Tuning an antibody against a cobra phospholipase

The starting design was an antibody Fv modelled against basic phospholipase A2 1 from the forest cobra, Naja melanoleuca. All structures and binding effects here were computational predictions, not measurements.

Target sequence: NLYQFKNMIHCTVPNRPWWHFANYGCYCGRGGKGTPVDDLDRCCQIHDKCYDEAEKISGCWPYIKTYTYESCQGTLTCKDGGKCAASVCDCDRVAANCFARATYNDKNYNIDFNARCQ

Starting design: VH: QVQLQQSGPRLVRPSQTLSLTCAISGDSITNRYVIWSWIRQSPSRGLEWLGRTAYRSSWRNDYAVSVKSRITVNPDTSRNQFTLQLNSVTPEDTALYYCARLERRSYLTGYAFYYWGQGTLVTVSS VL: QSALTQPASVSGSPGQSITISCTGTSSLIGDGIYLSWYQQHPDKAPKVLLYEASLRPSGVSSRFSGSKSGNTASLTISGLQAEDQADYHCSSITEDARTVFGGGTKLTVL

Folding the sequences together gives this model.
């Protein structure tokens, strides 16, 4: 669920508050169209598409579905065997690791969607 | 600015089909980050969620258990609108009907209805 | 019947603080991430006051605050004003992603 994803981000990017990723570029937090403005925004685009695929599973709602994972004592590891929980957890795990590798460009926080996300 | 404009009849006879339309301006019905919903309100029941339609790679519909056998929500991409059909109505279906847009991304705005139509008071009587 | 229970009415005088409760199951109230509060004036559509139990959208007065304890969420209105006279609704989302509204609370400002 959303709190689990926030916790994953805290584990992989401990030096930034999670809300820095909640309004970034064309895909992180809001938006959902246009060309990603950088590699971090591409992480969010992939995450959005991953959630879209998970939602095709009957009864699967990624923001609500609670999964089981190991956190902060090593590599993020998803522990579920069920289709929905495993898929959502994997979406969140990949995104959190992607955020850790990407450069954060402060100029891409809170951009003008209408001008920049065509 | 997002606006939801409702239309449809205000009087429906028992056993007939209630049909309402919600036209969308300032947004696309295929917006993947929102959910298009029908909600009604009556003195005896308060606010009651009826159902929704949402677009991702395909359309997904979900309905309240209480009306599931009688309800259909239909998106229309060419007109940028969605409709409510409620079959076999009774006087208990008399209510103020709203269409509303639910935000899907909870980490910025939460799961909340920020945009509502103007409401349509529908009376079911003979 | 609504799975979220609110008092039918509450009242207060200008300048006072009042609290409106919303009680449900642990899945509906629990961590509060799907819990929202709405204000509704007569003949108007509901307006979001709080989301995630306690967060205010842009433009909502800090006089509105939210909390939860156990299976009860609370909306508190401080510095009560005449324009606060309205209906108040809590709402949550079930595990199968269906929206539930509380029965609503009529606030009277004396």
């Amino acid at each position: 669920n959303l709190y689990q994803f926030k916790n994953m981000i805290h584990c992989t990017v401990p030096n930034r508050p999670w809300w820095h990723f909640a309004n970034y570029g064309c895909y992180c937090g809001r938006g959902g169209k246009g060309t990603p403005v950088d590699d971090l925004d591409r992480c969010c685009q992939i995450h959005d598409k991953c959630y879209d695929e998970a939602e095709k599973i009957s009864g699967c709602w990624p923001y609500i579905k609670t999964y089981t994972y190991e956190s902060c004592q090593g590599t993020l590891t998803c522990k579920d065997g069920g289709k929905c929980a495993a898929s959502v957890c994997d979406c969140d795990r990949v995104a959190a690791n992607c955020f850790a590798r990407a450069t954060y460009n402060d100029k891409n926080y809170n951009i003008d969607f209408n001008a920049r996300c065509q | 600015q997002v606006q939801l404009q409702q239309s449809g009849p205000r009087l429906v006879r028992p056993s007939q089909t209630l049909s309402l339309t919600c036209a969308i301006s300032g947004d696309s019905i295929t917006n993947r980050y929102v959910i298009w919903s029908w909600i009604r309100q009556s003195p005896s029941r308060g606010l009651e969620w009826l159902g929704r339609t949402a677009y991702r790679s395909s359309w997904r519909n979900d309905y309240a258990v209480s009306v599931k056998s009688r309800i259909t929500v239909n998106p229309d991409t060419s007109r940028n609108q969605f409709t409510l059909q409620l079959n076999s109505v009774t006087p208990e279906d008399t209510a103020l009907y709203y269409c509303a847009r639910l935000e899907r991304r909870s980490y910025l705005t939460g799961y909340a209805f920020y945009y509502w139509g103007q409401g349509t008071l529908v009376t079911v009587s003979s | 019947q609504s799975a979220l229970t609110q008092p039918a009415s509450v009242s207060g005088s200008p300048g006072q603080s009042i609290t409106i409760s919303c009680t449900g199951t642990s899945s509906l109230i629990g961590d509060g991430i799907y819990l929202s509060w709405y204000q509704q004036h007569p003949d108007k559509a509901p307006k979001v006051l709080l989301y995630e139990a306690s967060l205010r959208p842009s433009g909502v007065s800090s006089r509105f605050s939210g909390s939860k304890s156990g299976n009860t969420a609370s909306l508190t209105i401080s510095g009560l004003q005449a324009e606060d006279q309205a209906d108040y609704h809590c709402s949550s989302i079930t595990e199968d992603a269906r929206t539930v509204f509380g029965g609503g609370t009529k606030l009277t400002v004396l």

Numbering runs sequentially along each chain, and residues without a heavy-chain or light-chain label belong to the target.

At the start, the third heavy-chain loop lay across L2, W18, A22, G29 and Y63 and formed salt bridges with D48 and E55. Heavy-chain R32 and R56 met the acidic helix bearing D52 and E55. Both chains touched the target loop containing W61, Y63 and I64, while light-chain I33 rested on Y3. This design was the first baseline.

1. The opening round combined heavy-chain R52M and S106V. The arginine had rested on W61, and the serine had grazed L2. When both entered the baseline, predicted binding declined. No reliable pose emerged, so neither mutation could be singled out.

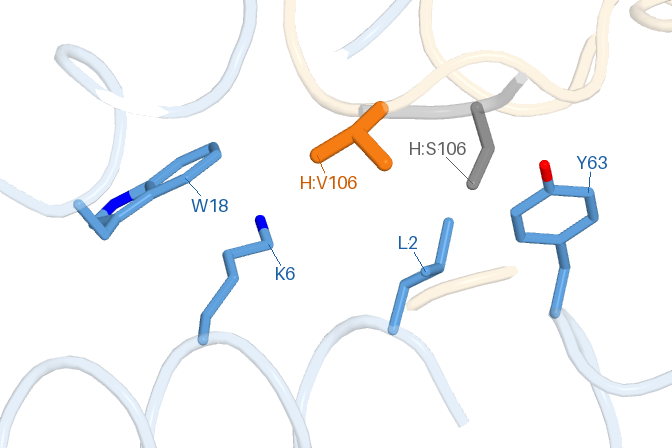
Heavy-chain S106V near target L2, K6, W18 and Y63, with the old side chain gray, the new one orange and target residues blue. Throughout, dashed lines are the polar contacts of just the one model drawn; the text goes by what most predictions agree on, which may be fewer bonds.

2. The third light-chain loop was modified through I93M and A97W, at positions touching I64 and W61 respectively. Predicted affinity fell. The complex could not be modelled with confidence, leaving crowding by the new side chains as only a guess.

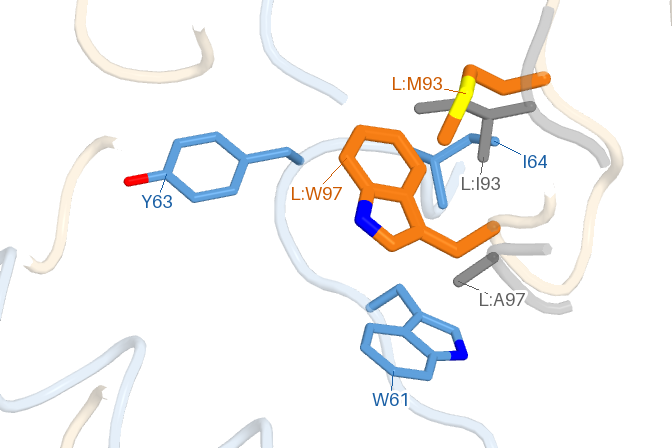
Light-chain I93M and A97W with target W61, Y63 and I64.

3. Light-chain A97F put a phenyl ring in place of the small alanine beside W61. Predicted binding held, and the baseline stayed. The ring reached both W61 and I64, but heavy-chain I35 and R52 lost contact with W61, suggesting that one set of hydrophobic contacts had been traded for another.

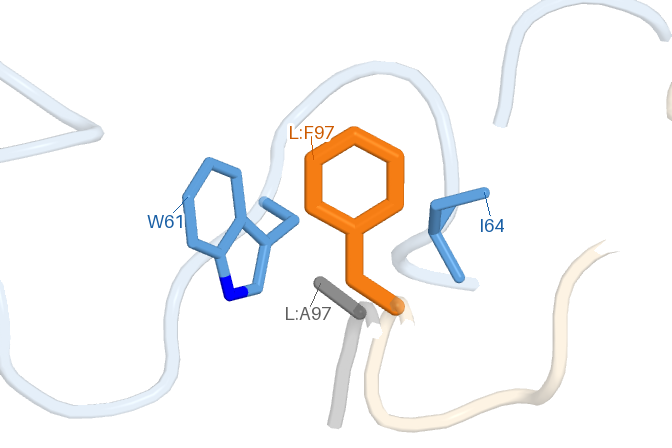
Light-chain A97F with target W61 and I64.

4. Heavy-chain Y107F removed the hydroxyl from a third-loop tyrosine lying against L2, W18, A22 and G29. The mutation had a neutral influence on computed binding and was not kept. Phenylalanine retained most of those neighbors, exchanging G29 for K6, so the hydroxyl seemed dispensable in this pose.

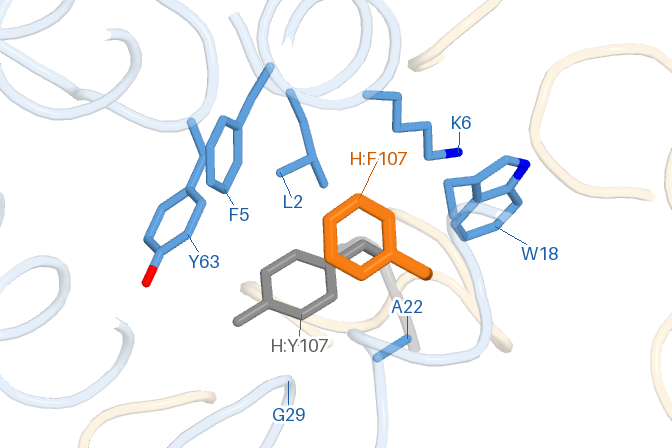
Heavy-chain Y107F with target L2, K6, W18, A22 and G29.

5. Heavy-chain I35V shortened a first-loop side chain that touched W61. From what the model said, it likely had no effect on binding, and it was set aside. Valine made no consistent target contact, while heavy-chain R32 and Y33 found new ones between Y27 and G32, perhaps compensating.

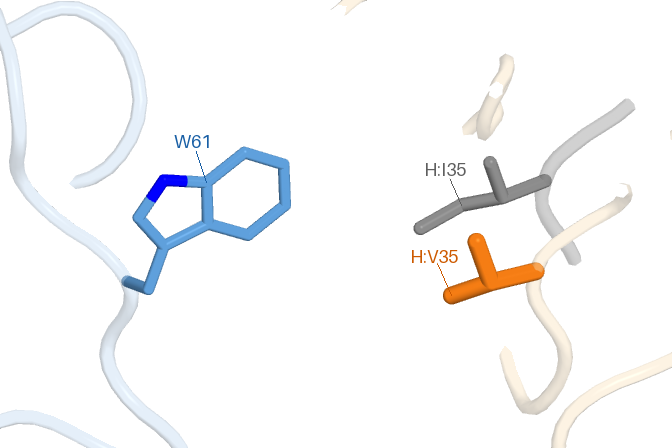
Heavy-chain I35V with target W61.

6. Light-chain E52F replaced a second-loop glutamate that only brushed Y3 and K6. When it was introduced, predicted binding was essentially unchanged, so the baseline stood. The new ring met W18, and heavy-chain E103 paired with R30, but heavy-chain R105 lost its salt bridge to D48. These changes may have cancelled out.

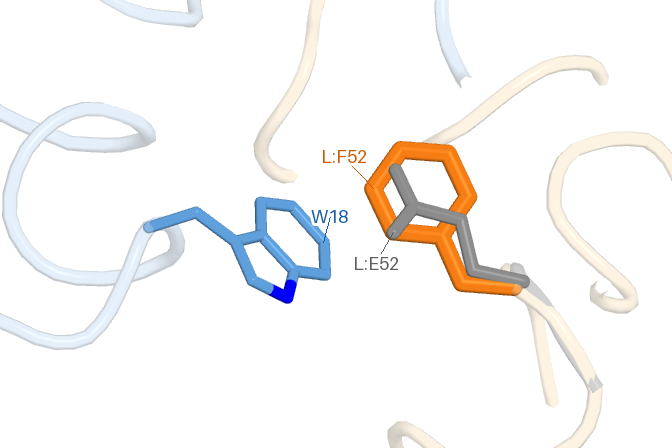
Light-chain E52F with target W18, the old binder overlaid on the new pose.

7. Heavy-chain R56K altered a second-loop arginine that lay against D52 and E55 and formed salt bridges with both. With lysine in its place, predicted binding declined. There was no trustworthy pose to inspect. Since the charge was preserved, arginine's longer reach and broad hydrogen-bonding group may have mattered.

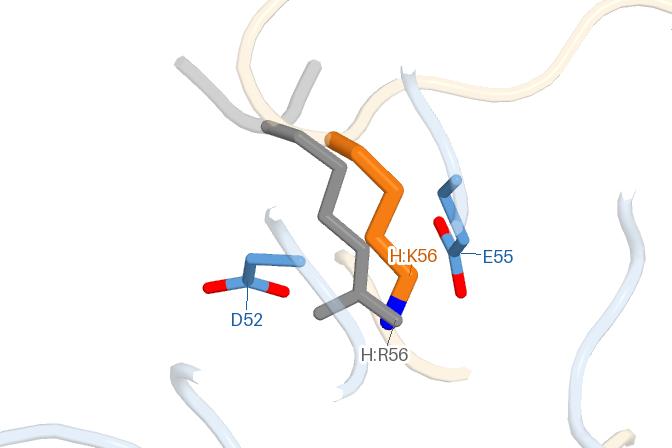
Heavy-chain R56K with target D52 and E55.

8. The first heavy-chain loop was modified through Y33V, removing a ring that rested on G31. Modelled affinity held steady, and the tyrosine stayed. Valine only skimmed G29 and Y63, but heavy-chain R32 took up contact with G31 and hydrogen-bonded to its backbone, possibly covering for the missing ring.

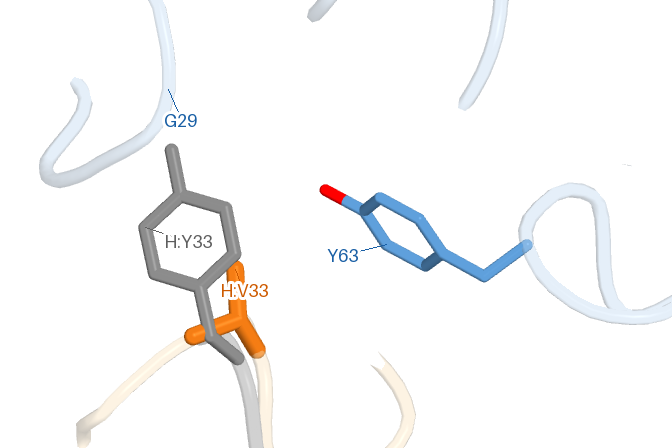
Heavy-chain Y33V with target G29 and Y63, the old binder overlaid on the new pose.

9. Light-chain A97Y returned to the alanine beside W61. Predicted binding with tyrosine worsened, and the model settled on no convincing pose. Because phenylalanine had been tolerated on the same baseline, the added hydroxyl was the likely problem, being perhaps too polar or too protruding for this hydrophobic spot.

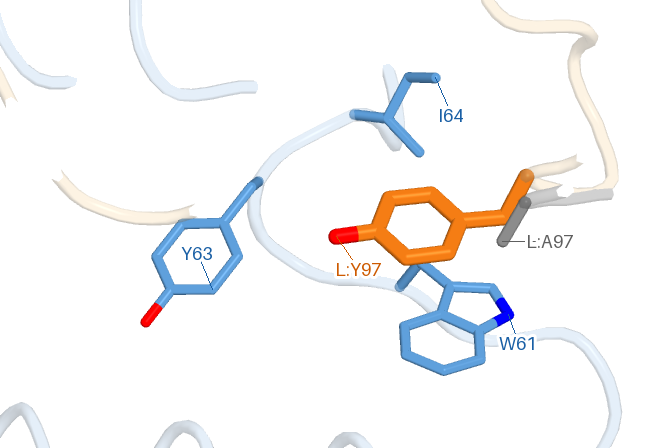
Light-chain A97Y with target W61, Y63 and I64.

10. Heavy-chain Y111F took the hydroxyl off a third-loop tyrosine that leaned on Y63. This change was neutral for predicted binding and was not carried forward. Phenylalanine still met Y63, suggesting that the ring supplied the useful part of the contact.

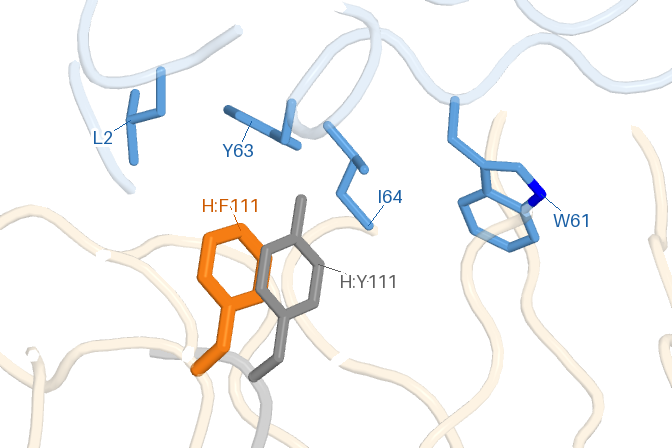
Heavy-chain Y111F with target L2, W61, Y63 and I64.

11. Light-chain I33L rearranged the branching of the first-loop residue against Y3. According to the model, it likely made no difference to binding, and the baseline remained. Leucine touched L2 and Y3, and its backbone hydrogen-bonded to Y3. Losses elsewhere, including the salt bridge from heavy-chain R56 to D52, may have offset this.

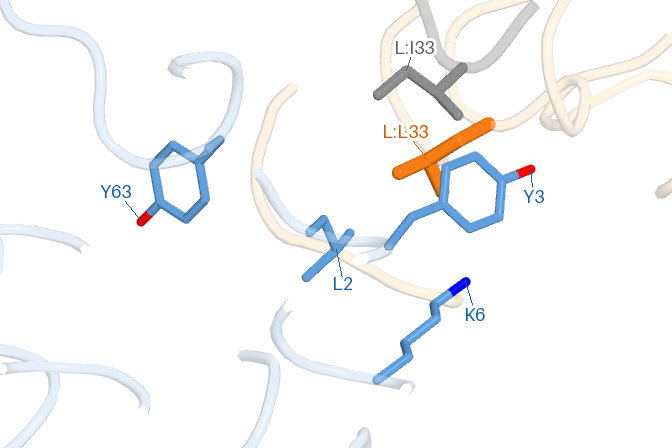
Light-chain I33L with target L2, Y3, K6 and Y63.

12. Heavy-chain R105E reversed the charge of a third-loop residue that touched G29 and Y63 and paired with D48. When it was introduced, predicted binding was slightly improved, making this the new baseline. Glutamate lay against L2 and Y63 with no salt bridge, and heavy-chain R56 lost its pairing with D52. The contacts did not explain the small gain.

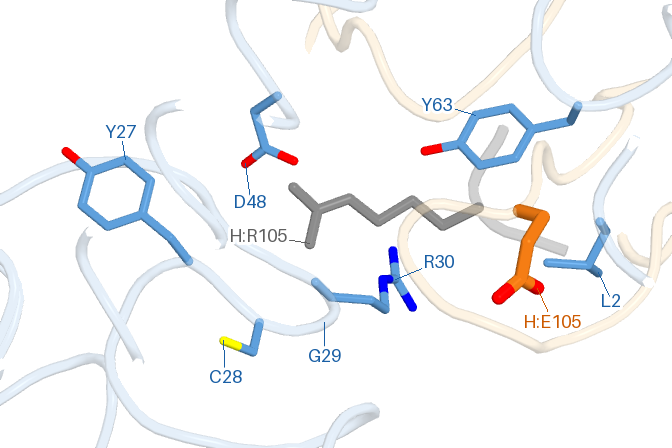
Heavy-chain R105E with target L2, G29, R30, D48 and Y63.

13. Light-chain I33E put an acid where isoleucine now touched N1, L2 and Y3. Once it was added to the baseline, predicted binding improved, and it was kept. Glutamate retained only Y3, but heavy-chain L108 gained contact with F5 and a backbone hydrogen bond to K6, while heavy-chain T109 met W18. The benefit may have been indirect, through better seating of the third heavy-chain loop.

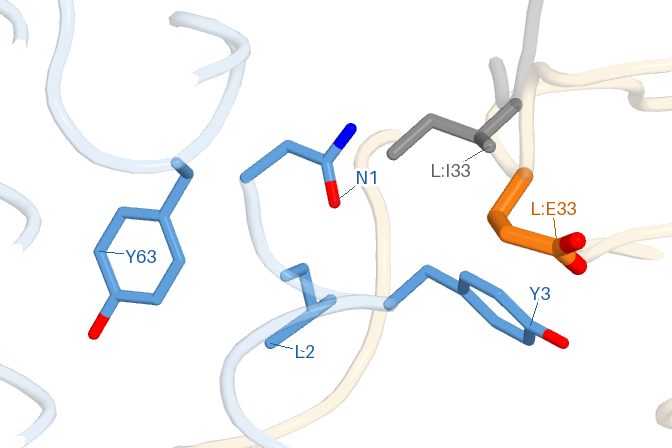
Light-chain I33E with target N1, L2, Y3 and Y63.

14. The light chain was modified through A53S and A97F together. The first alanine had no lasting target contact, while the second now touched W61 and I64. Predicted affinity rose sharply, and both mutations joined the baseline. Serine stayed clear of the target, and phenylalanine lay against W61 and I64. Heavy-chain R56 also reached W61 as heavy-chain I35 and R52 left it. The ring might have fitted this baseline better than that of round 3, but the paired change could not establish that.

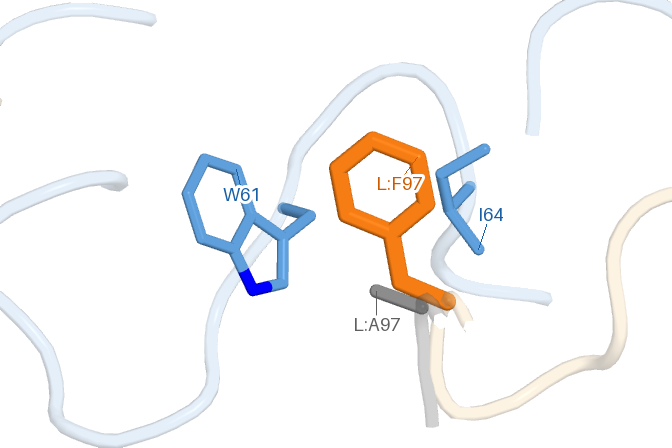
Light-chain A97F with target W61 and I64.

15. Heavy-chain S106G removed a side chain that grazed A22 and R30, while light-chain S53A restored alanine at a position out of contact. Predicted binding with the pair held, so both serines stayed. Glycine only brushed R30, and alanine still made no stable contact. This hinted that light-chain F97 mattered more in the previous round, although the accompanying glycine prevented a clean test.

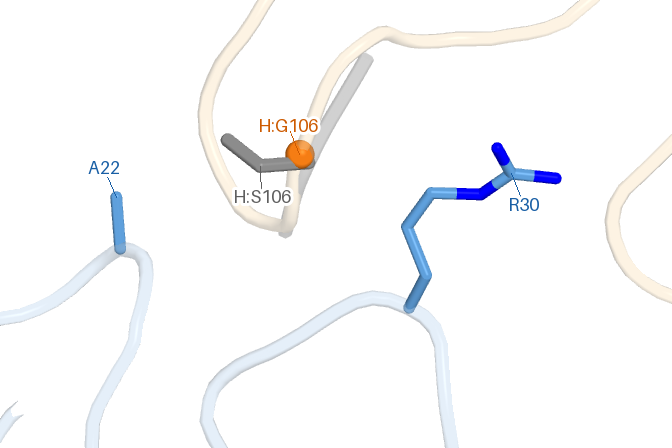
Heavy-chain S106G with target A22 and R30.

16. Heavy-chain R60I replaced a second-loop arginine that rested on W61 and hydrogen-bonded to the backbones of E55 and C60. In the model, the mutation strongly disfavored binding. Isoleucine kept the W61 contact, but its side chain could not donate hydrogen bonds. The pose shifted, and heavy-chain R56 lost its salt bridge to E55. The backbone bonds had probably helped anchor the loop.

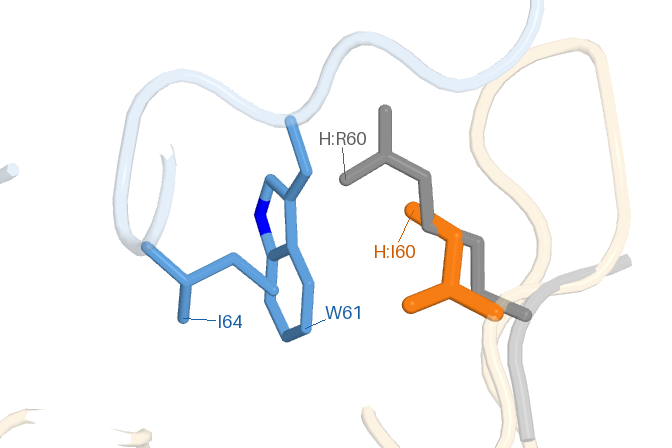
Heavy-chain R60I with target W61 and I64, the old binder overlaid on the new pose.

17. Heavy-chain S106V, now on its own, enlarged the serine lightly touching A22 and R30. From what the model said, it likely diminished binding by a large margin. Valine pressed against R30, the binder moved, and heavy-chain R56 came off W61. With glycine apparently tolerated, this position seemed to need a small residue rather than a branched one, which also fitted round 1.

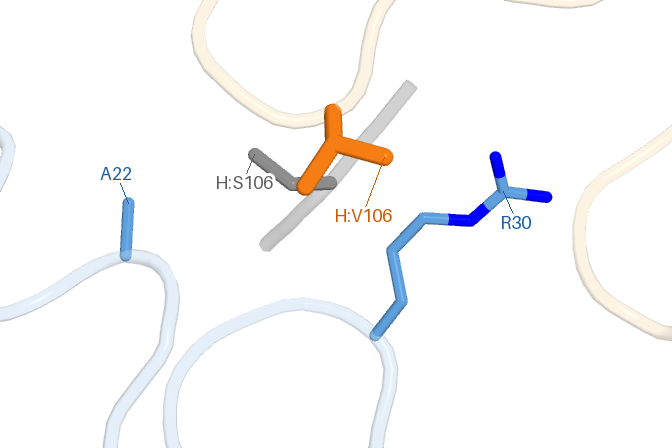
Heavy-chain S106V with target A22 and R30.

18. Heavy-chain L108M changed a third-loop leucine nestled among L2, F5, I9, W18, F21 and A22. When methionine was introduced, predicted binding was weakened. It kept the backbone hydrogen bond to K6 and now lay against that residue, but lost L2 and A22. Leucine's branched shape probably filled this hydrophobic pocket better than a flexible, unbranched chain.

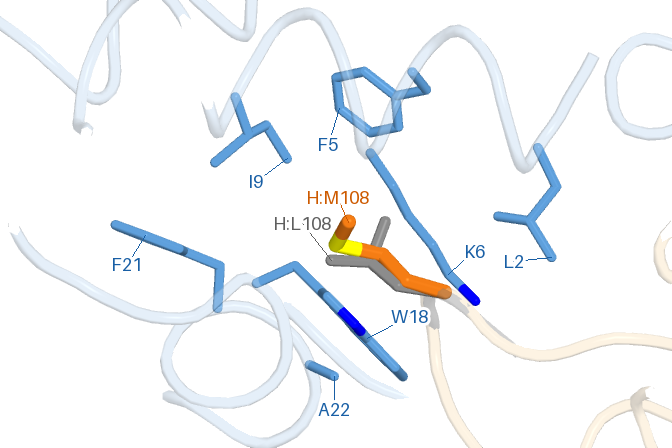
Heavy-chain L108M with target L2, F5, K6, I9, W18, F21 and A22.

19. Light-chain E33I restored the original isoleucine where glutamate touched Y3. With it back in place, predicted binding held steady, and the baseline kept glutamate. Isoleucine reached L2 and Y3, while heavy-chain L108 lost L2. The advantage seen in round 13 therefore seemed to depend on the surrounding sequence.

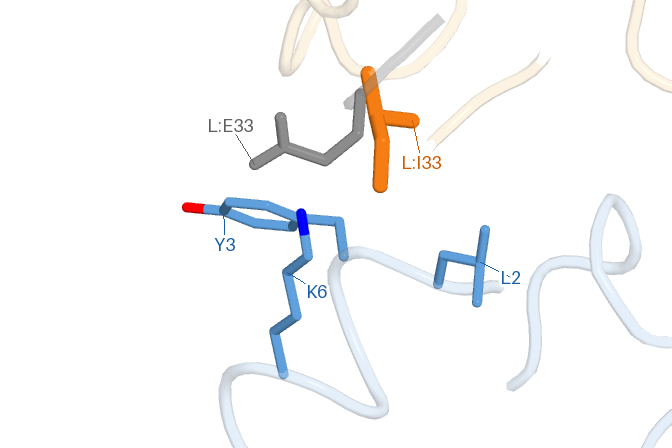
Light-chain E33I with target L2, Y3 and K6.

The best design came from round 14 and carried heavy-chain R105E with light-chain I33E, A53S and A97F. Its predicted binding was far better than that of the start, although confidence in the modelled interface was only moderate.

Final design: VH: QVQLQQSGPRLVRPSQTLSLTCAISGDSITNRYVIWSWIRQSPSRGLEWLGRTAYRSSWRNDYAVSVKSRITVNPDTSRNQFTLQLNSVTPEDTALYYCARLERESYLTGYAFYYWGQGTLVTVSS VL: QSALTQPASVSGSPGQSITISCTGTSSLIGDGEYLSWYQQHPDKAPKVLLYESSLRPSGVSSRFSGSKSGNTASLTISGLQAEDQADYHCSSITEDFRTVFGGGTKLTVL

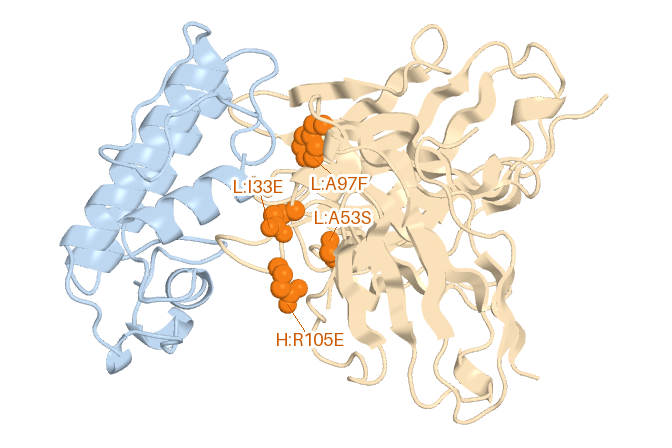
The whole final complex, with the target pale blue, the binder pale orange and side chains that differ from the start as orange spheres.

Against this target, the predictions favored a third heavy-chain loop that filled the hydrophobic pocket around F5, I9, W18 and F21. Leucine suited heavy-chain position 108, beside an aromatic ring at 107 that reached C44 and H47 and a small residue at 106. The W61 and I64 patch suited phenylalanine at light-chain position 97, though a gain appeared only alongside other mutations. Light-chain Y34 and heavy-chain Y111 added aromatic contact with I64.

Around those patches, the predictions favored arginine at heavy-chain positions 56 and 60, for pairing with E55 and gripping the nearby backbone. The final model also paired heavy-chain R32 with D52, heavy-chain E103 with R30, and light-chain E52 with K6. Glutamate was slightly preferred to arginine at heavy-chain position 105, while light-chain position 33 accepted acidic or aliphatic side chains.

The predictions argued against replacing heavy-chain R56 with lysine or R60 with isoleucine, placing valine at heavy-chain position 106 or methionine at 108, and putting tyrosine, or possibly tryptophan, at light-chain position 97. At the sensitive positions, shape appeared to matter even when charge or hydrophobicity was preserved.